Q: What surface of the target does this antibody Fv cover? The target is a HicB-like antitoxin domain protein from Lactobacillales.

Target sequence: MLFYLAVFTQGERYITVTFPDIPSAITQGKTQEEALEMAQEVLGFALEDYEKYPKASDIVELQKQHPESTIAVIGIDMAAYNRRYHSKKAPNPFD

Starting binder: VH: EVQLVESGGGLVQPGGSLRLSCAASGYTIELYSMNWVRQAPGKGLEWVGDISGNGGTTNYNQNFKDRFTISRDKSKNTAYLQMNSLRAEDTAVYYCARLIQGLIPSNPLDYWGQGTLVTVSS VL: DIQMTQSPSSLSASVGDRVTITCRASESLTENGFNYLNWFQQKPGKAPKLLIYSASNLQSGVPSRFSGSGSGTDFTLTISSLQPEDFATYYCHQGLDTPWAFGQGTKVEIK

A model of the two together, with the target as the first chain:
Amino acid sequence: MLFYLAVFTQGERYITVTFPDIPSAITQGKTQEEALEMAQEVLGFALEDYEKYPKASDIVELQKQHPESTIAVIGIDMAAYNRRYHSKKAPNPFD
Amino acid sequence: EVQLVESGGGLVQPGGSLRLSCAASGYTIELYSMNWVRQAPGKGLEWVGDISGNGGTTNYNQNFKDRFTISRDKSKNTAYLQMNSLRAEDTAVYYCARLIQGLIPSNPLDYWGQGTLVTVSS
Amino acid sequence: DIQMTQSPSSLSASVGDRVTITCRASESLTENGFNYLNWFQQKPGKAPKLLIYSASNLQSGVPSRFSGSGSGTDFTLTISSLQPEDFATYYCHQGLDTPWAFGQGTKVEIK
Repeated sequence: MLFYLAVFTQGERYITVTFPDIPSAITQGKTQEEALEMAQEVLGFALEDYEKYPKASDIVELQKQHPESTIAVIGIDMAAYNRRYHSKKAPNPFD
Repeated sequence: EVQLVESGGGLVQPGGSLRLSCAASGYTIELYSMNWVRQAPGKGLEWVGDISGNGGTTNYNQNFKDRFTISRDKSKNTAYLQMNSLRAEDTAVYYCARLIQGLIPSNPLDYWGQGTLVTVSS
Repeated sequence: DIQMTQSPSSLSASVGDRVTITCRASESLTENGFNYLNWFQQKPGKAPKLLIYSASNLQSGVPSRFSGSGSGTDFTLTISSLQPEDFATYYCHQGLDTPWAFGQGTKVEIK
């Protein structure tokens, strides 16, 4: 189980989600619930590219850098993520 | 490897109906939206509509919402475009394309199928 | 709804030329520092192919002679040195809000 901090920033149409420790992990949602769901998905998607996972930042220091944003802890189980997307039972109607 | 395969195109008479399928492989469509985009012969791209990955939301180009319905079957990893009351101007190649909504902010259509031709003619 | 306008509708250029295609949106496509604008290339008889996403990011496998720039309502696709295989139609696409919309296309022909 891995944990990374996500920065949630409200825009006109979207809540934008960024991960300071994983620059390639960027997503959004129209509601807070959708943004949170997408945060977990993009975290798994981005971490697939890493041989060694990045070190997580300190929440106090991160909040100082983003005073207008909400910071949340996002957890991902990479084994469960990989099973869902790389399972031997992956949905493929042509198998 | 992500692949999208459209099927169900063909010749149909005006006023008829046709159901297109977009079979996805290499990923679970539950987490990504699926879009239908059409292209009439010699013309540009026209977005038809989409369905969210969880199937809870559909959006349509206003020109089609009364005649076209988009659906999905999670168990088959397949999206559908039901087309009713077809007209000659609906003659086009119909593409399905995965919208990487929420995984890349600009919502690009990163994977496209090969297209299936629908011809509406007497 | 957001309307997308491309310019020019067609152009002819020689191999090696610098080609510039513009795309204008009816409202800003920039939110929280991200540009909701994508470019596609379509060769005759083929499906469109994602070329550039988020205005300036090259999709994997796209040659470095392609570049994108812009923000707000005005965006540009540039081919720095046109090659014979770049003969295609190019589309911009807004990904900010539904209904999604494409520009009308720019056909690039090689002299």

A: The light chain (LC) covers a loop and its flanking strands, while the heavy chain (HC) reaches from a neighbouring strand onto a helical patch. All structures and outcomes here are computed, not measured. Numbering is sequential along each chain rather than by an antibody scheme, and residues without HC or LC belong to the target.

Q: LC F34 rests against T16, T18 and I26, and LC G95 grazes Y14. Is the binder worse after LC F34Q/G95M?

A: No, it is predicted to bind about the same, so the starting design stays. The pose shifts, the glutamine keeps only I26, and the methionine still just grazes Y14. LC D97 loses its salt bridge to K30.

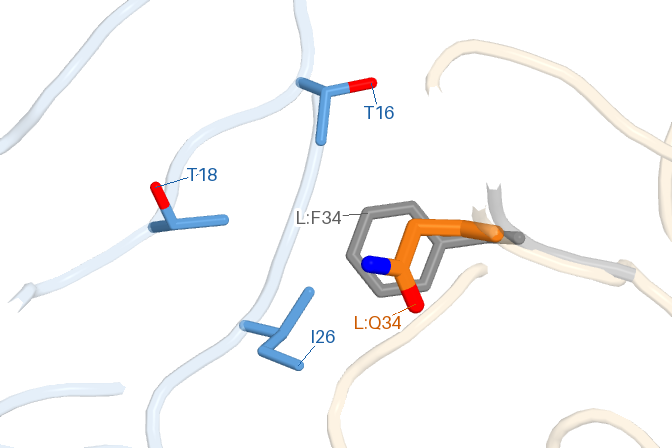
LC F34Q beside T16, T18 and I26, with the old side chain gray, the new one orange and target residues blue. The close-ups each come from a single predicted structure, whose polar contacts are dashed; only those that persist from model to model count as bonds in the text.

Q: Does LC G95S, at that same glancing contact with Y14, help or hurt?

A: It is neutral in the predictions and is not kept. The serine finds no steady partner. In a shifted pose, HC I104 gains I26 and T27 while LC Y36 leaves Y14, perhaps an even trade.

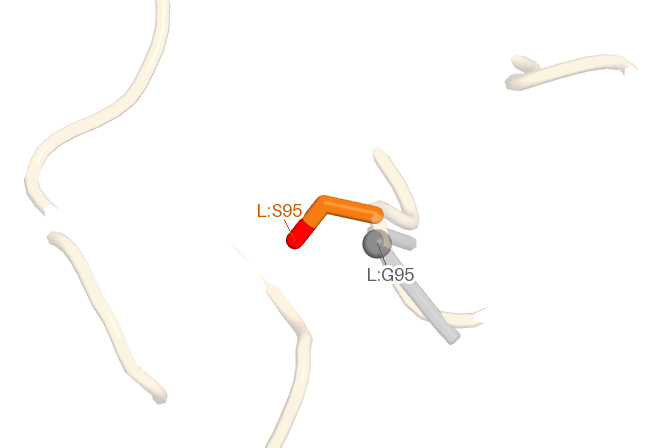
LC G95S, with no target residue close enough to be drawn.

Q: LC E31 lies against G11, E12 and R13 and hydrogen-bonds to the backbone of E12, R13 and Y14. Is binding diminished in the LC E31V variant?

A: Yes, predicted binding is greatly diminished. No reliable pose emerges, so new contacts cannot be described. Valine has no side-chain oxygen to accept hydrogen bonds, which probably removes an anchor on the target loop.

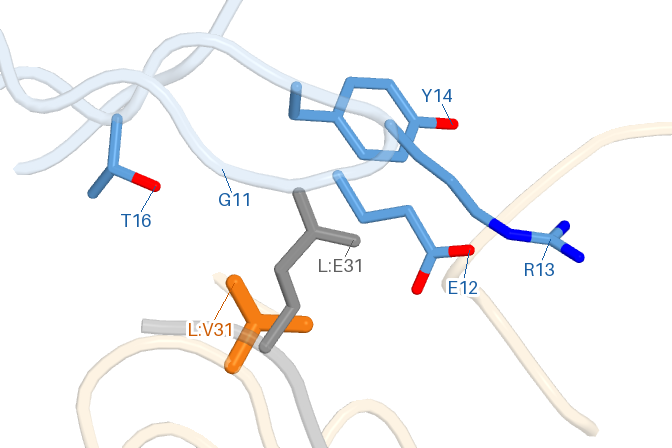
LC E31V with G11, E12, R13, Y14 and T16.

Q: HC E30, in CDR-H1, has no steady target contact. Does HC E30P weaken or strengthen the association?

A: It strengthens the modelled association and becomes the best design so far. The proline meets Y85 and the pose shifts. HC Q101 gains M38 and a hydrogen bond to the Q28 backbone, while HC L31 leaves Y85 and HC G102 loses its bond to T27. Proline may stiffen the loop, and removing a negative charge near E41 may also help.

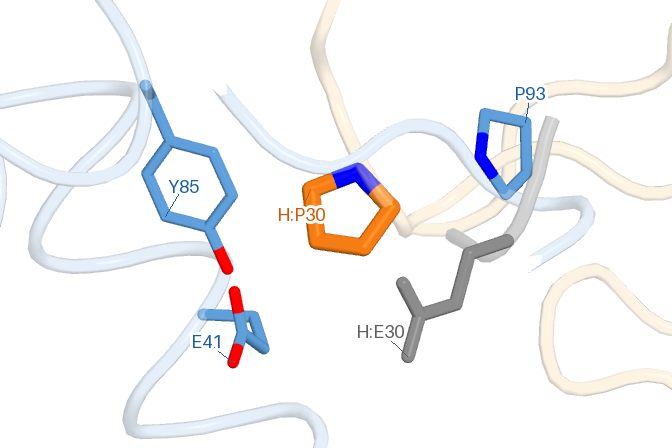
HC E30P near E41, Y85 and P93, with the old binder laid onto the new pose.

Q: HC P30 now touches Y85, and LC N32 contacts and hydrogen-bonds to T16 and the T9 backbone. Is HC P30A/LC N32L worse than the best design so far?

A: No, computed binding is about the same, and the pair is not kept. The alanine only brushes E41 and Y85, and the leucine sits against T9 and G11. Neither the proline ring nor the asparagine's hydrogen bonds seem essential.

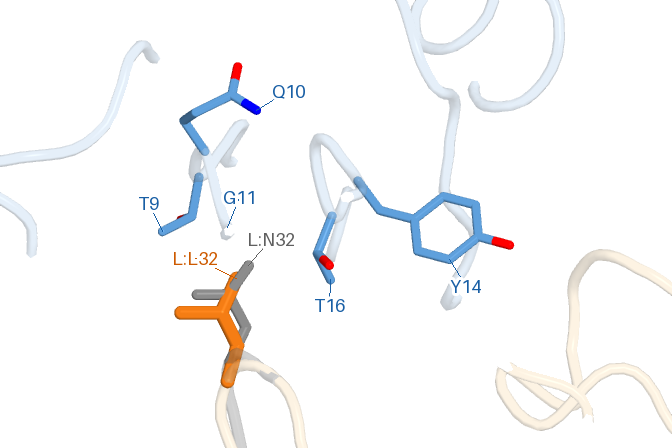
LC N32L with T9, G11 and T16.

Q: HC I29 leans on F45, while HC N54 has no steady partner. How does HC I29T/N54K rate?

A: Neutral by prediction, so it is set aside. The threonine meets Y85 and the lysine forms a salt bridge with E37. HC Q101 and HC N107 lose their hydrogen bonds to Q28, which may cancel any gain.

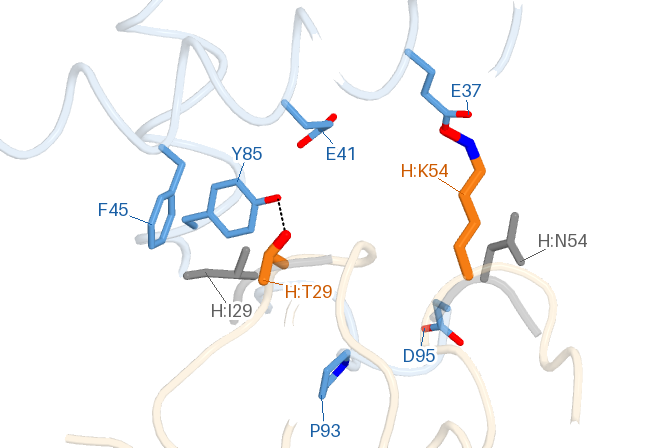
HC I29T/N54K with E37, F45 and Y85.

Q: Is binding diminished by LC N32R, which replaces the asparagine bonded to T9 and T16?

A: No, predicted binding is about level, and the asparagine stays. The arginine lies against T9 and G11 without those bonds. Q28 trades its heavy-chain partners for LC Y36. LC position 32 appears tolerant.

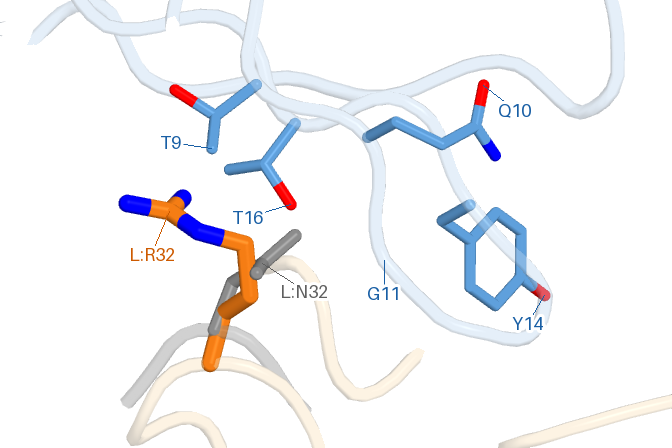
LC N32R with T9, G11 and T16.

Q: HC Q101 bonds to the Q28 backbone and touches M38. LC L96 rests on R13 and Y14, with a backbone bond to Y14. Does HC Q101L/LC L96K weaken or strengthen the association?

A: It weakens it in the model. The pose shifts, and the new leucine loses the Q28 bond and scarcely reaches M38. The lysine keeps the backbone bond and pairs with E12, but puts a positive charge near R13. Either the lost bond or repulsion could be responsible.

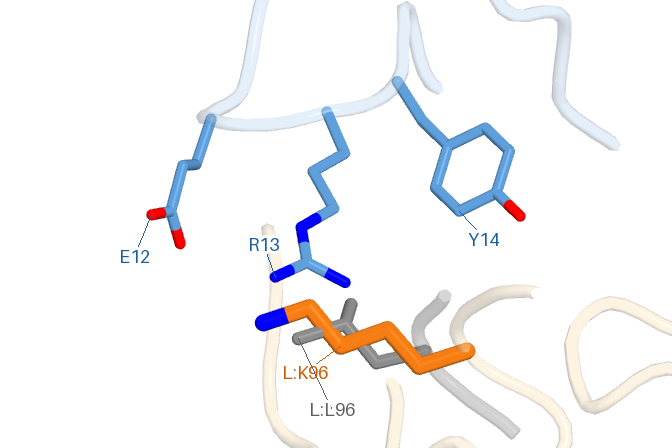
LC L96K with E12, R13 and Y14.

Q: Neither HC S52 in CDR-H2 nor HC I104 in CDR-H3 steadily touches the target. Is the binder worse after HC S52R/I104L?

A: No, it is predicted to bind better, and both mutations carry forward. The arginine forms a salt bridge with E34 on the helix, and the leucine reaches F94. HC P30 gains E41, while HC P105 loses a backbone bond to Q28. Charge pairing and added hydrophobic contact are both plausible causes, and this variant cannot separate them.

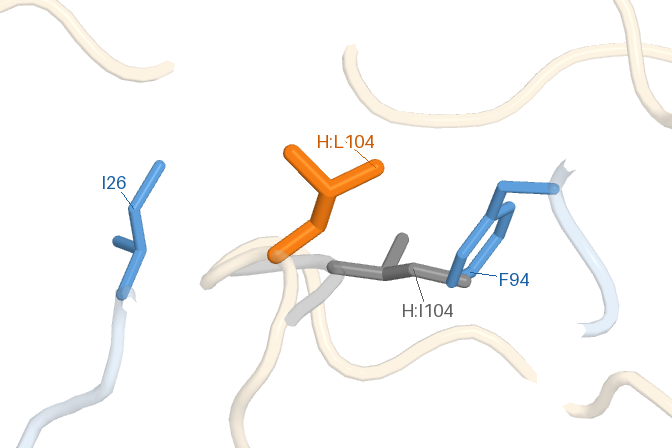
HC I104L with I26 and F94.

Q: LC D97, in CDR-L3, lies against R13 and forms salt bridges with R13 and K30. Does LC D97N help or hurt?

A: It hurts predicted binding. In a shifted pose, the asparagine still touches R13 and hydrogen-bonds to K30, but both salt bridges are gone. Since the two side chains are similar in size, the charge probably matters.

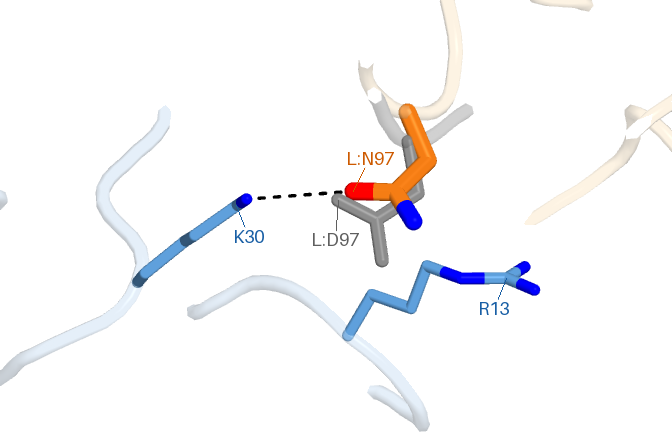
LC D97N with R13 and K30.

Q: HC L31 now contacts F45, and HC R52 pairs with E34. Is binding diminished in the HC L31G/R52S variant?

A: Yes, computed binding is diminished. Neither new residue holds a target contact, and HC L103 loses its backbone bond to I26. A hydrophobic contact and a salt bridge disappear together, so the cost of each is unclear.

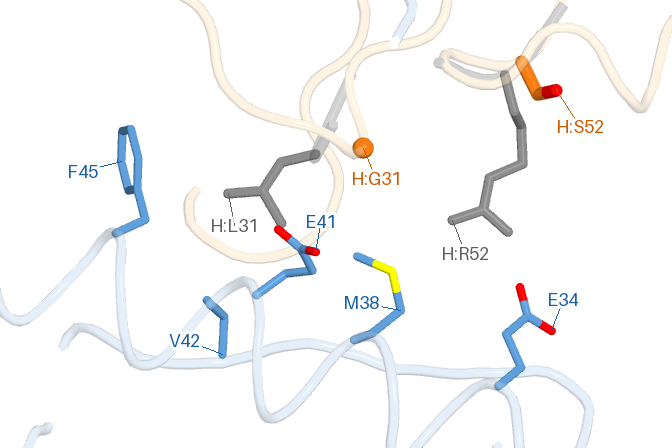
HC L31G/R52S with E34, M38 and F45.

Q: HC I100 skims P93 and F94, and LC E31 grips the backbone from E12 to Y14. Does HC I100F/LC E31D weaken or strengthen the association?

A: It does neither in the predictions, so the pair is not adopted. The phenylalanine reaches F45. The aspartate keeps the hydrogen bonds and touches G11 and R13, though it no longer lies against E12. The mutations could each be neutral or could offset one another.

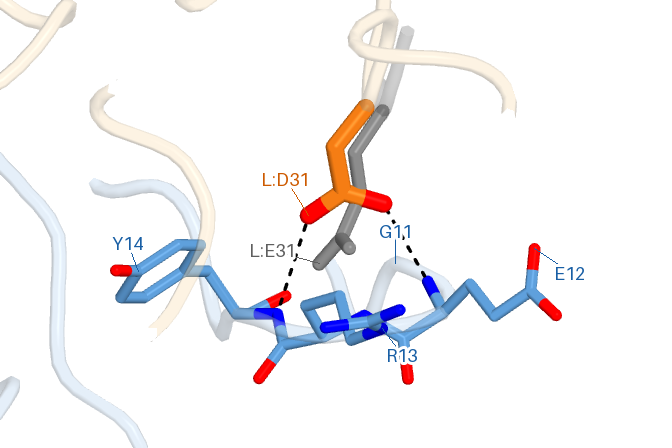
LC E31D with G11, E12, R13 and Y14.

Q: HC T28 hydrogen-bonds to the Y85 backbone, and framework residue LC Y53 has no steady contact. Is the binder worse after HC T28L/LC Y53F?

A: Yes, it is expected to bind worse. The leucine meets P93 instead, and the phenylalanine stays out of contact. HC Y27 gains Y85 and H86, apparently without compensating. The lost hydrogen bond may explain this, though an indirect framework effect is possible.

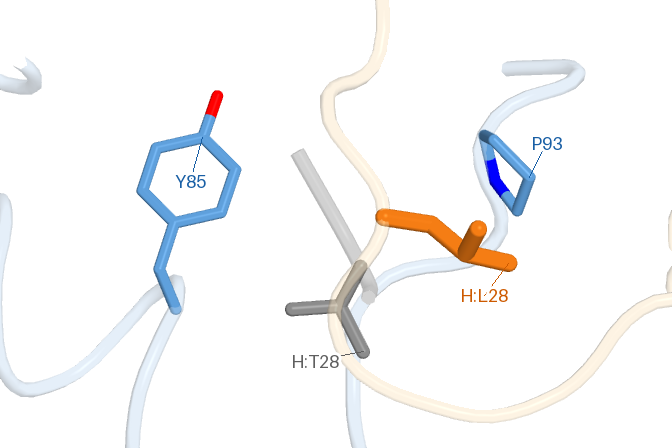
HC T28L with Y85 and P93.

Q: How does LC E31D rate alone, shortening the glutamate that holds the backbone from E12 to Y14?

A: It helps predicted binding and gives the new best design so far. The aspartate keeps those bonds. HC R52 settles against E34 and HC Q101 gains a backbone bond to T27, while light-chain packing against T9 and R13 lessens. The shorter carboxylate may seat the whole binder more favorably. This also suggests that HC I100F cancels the benefit when the two are combined.

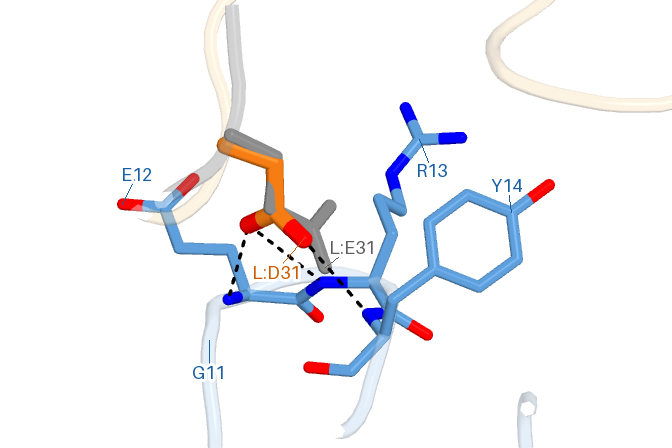
LC E31D beside the target loop residues G11 to Y14.

Q: LC L96 covers R13 and Y14, and LC D97 bridges R13 and K30. Is binding diminished by LC L96V/D97E?

A: Yes, modelled binding falls sharply. The valine keeps R13 and the backbone bond to Y14 but stops packing against that tyrosine. The glutamate pairs only with R13, and heavy-chain contacts to T27 and E34 are lost too. Both mutations are chemically conservative, so side-chain length probably matters at one or both positions.

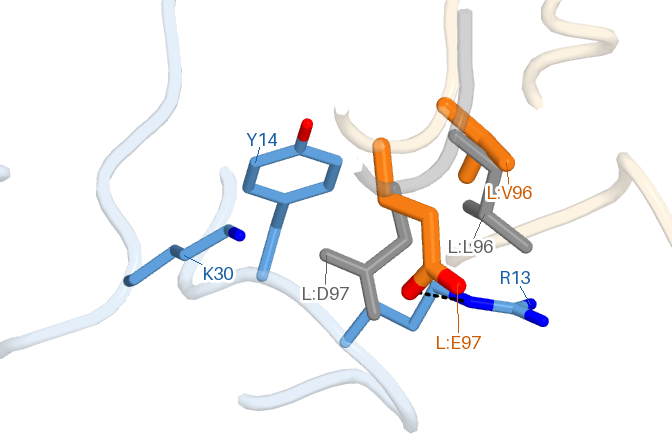
LC L96V/D97E with R13, Y14 and K30.

Q: HC G102 lightly touches I26, T27 and Q28. Does HC G102F weaken or strengthen the association?

A: It weakens the predicted association. The ring reaches M38, V42 and F45, but the pose shifts, HC L31 loses V42 and F45, and HC R52 stops packing against E34. The added bulk seems to displace a residue already serving that hydrophobic patch.

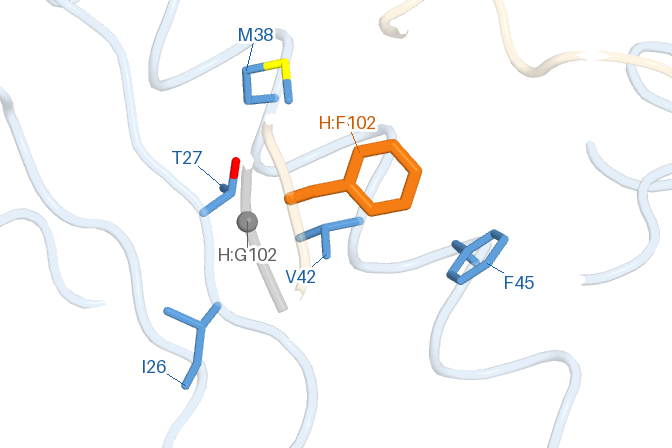
HC G102F with I26, T27, M38, V42 and F45.

Q: HC T28 now rests on Y85, and HC Q101 touches M38 and hydrogen-bonds to T27, Q28 and E34. Is the binder worse after HC T28I/Q101N?

A: Yes, it is predicted to bind far worse. In a shifted pose, the isoleucine meets P93, the asparagine retains only M38, and HC L31 loses V42 and F45. The shorter amide probably cannot span the glutamine's network, although the other mutation may share the blame.

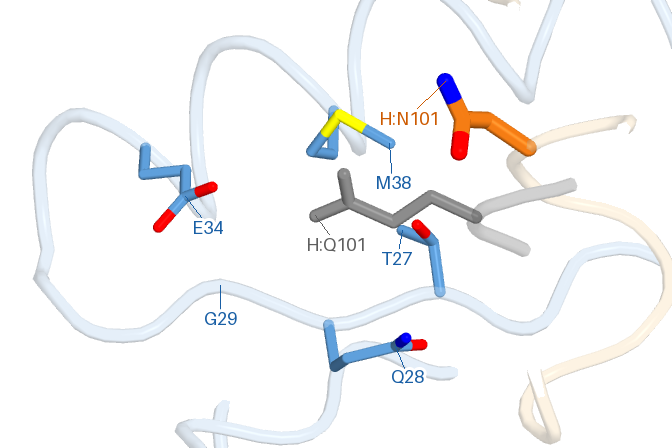
HC Q101N with T27, Q28, E34 and M38.

Q: HC L31 lies across E41, V42 and F45, and LC T98 grazes K30. Does HC L31N/LC T98N help or hurt?

A: It hurts predicted binding severely. HC N31 hardly reaches E41 and F45, and LC N98 has no steady partner. The pose shifts and HC Q101 loses its bonds to T27, Q28 and E34. A polar residue facing the hydrophobic patch is the likelier cause, but neither mutation is tested alone.

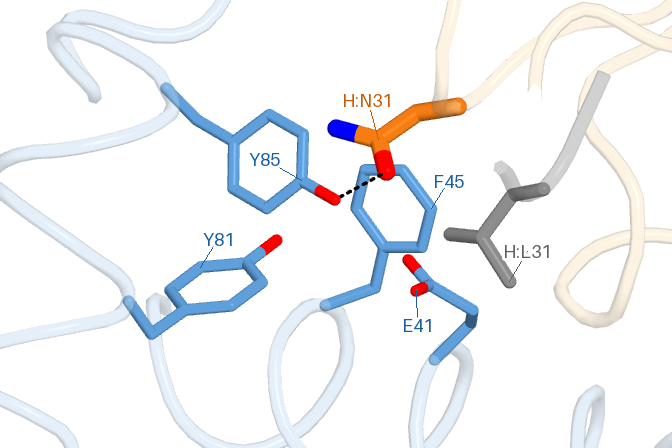
HC L31N near E41, F45, Y81 and Y85, with the old binder laid onto the new pose.

Q: Which design is best overall?

A: The one carrying HC E30P/S52R/I104L and LC E31D. It is predicted to bind far better than the start, with moderate confidence in the modelled interface.

Its sequence: VH: EVQLVESGGGLVQPGGSLRLSCAASGYTIPLYSMNWVRQAPGKGLEWVGDIRGNGGTTNYNQNFKDRFTISRDKSKNTAYLQMNSLRAEDTAVYYCARLIQGLLPSNPLDYWGQGTLVTVSS VL: DIQMTQSPSSLSASVGDRVTITCRASESLTDNGFNYLNWFQQKPGKAPKLLIYSASNLQSGVPSRFSGSGSGTDFTLTISSLQPEDFATYYCHQGLDTPWAFGQGTKVEIK

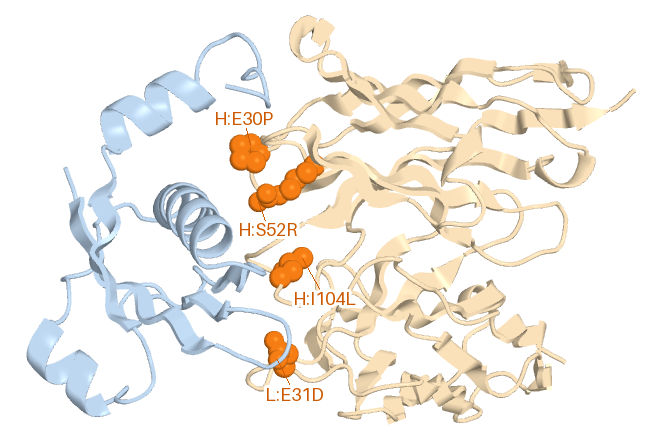
The whole final complex, target pale blue and binder pale orange, with side chains that differ from the start as orange spheres.

Q: What does this target want from a binder?

A: At the target loop, the predictions favor a carboxylate at LC 31, preferably aspartate, to hold the backbone from E12 to Y14. They also favor aspartate at LC 97 between R13 and K30, and probably leucine at LC 96 against R13 and Y14.

Along the strand and helix, the favored design puts HC L31 and HC L103 on V42 and F45, links T27, Q28 and E34 through HC Q101, and pairs HC R52 with E34. The support here comes from contacts and paired mutations, so individual credit is less certain, as it is for HC L104. Near E41, HC 30 does better with proline than with glutamate, while LC 32 and LC 95 tolerate the substitutions tried.

The predictions argue against removing the charge at LC 31 or LC 97 and against a bulky ring at HC 102. More tentatively, they disfavor a positive charge beside R13, a tiny or polar residue at HC 31, and a shorter or nonpolar side chain at HC 101.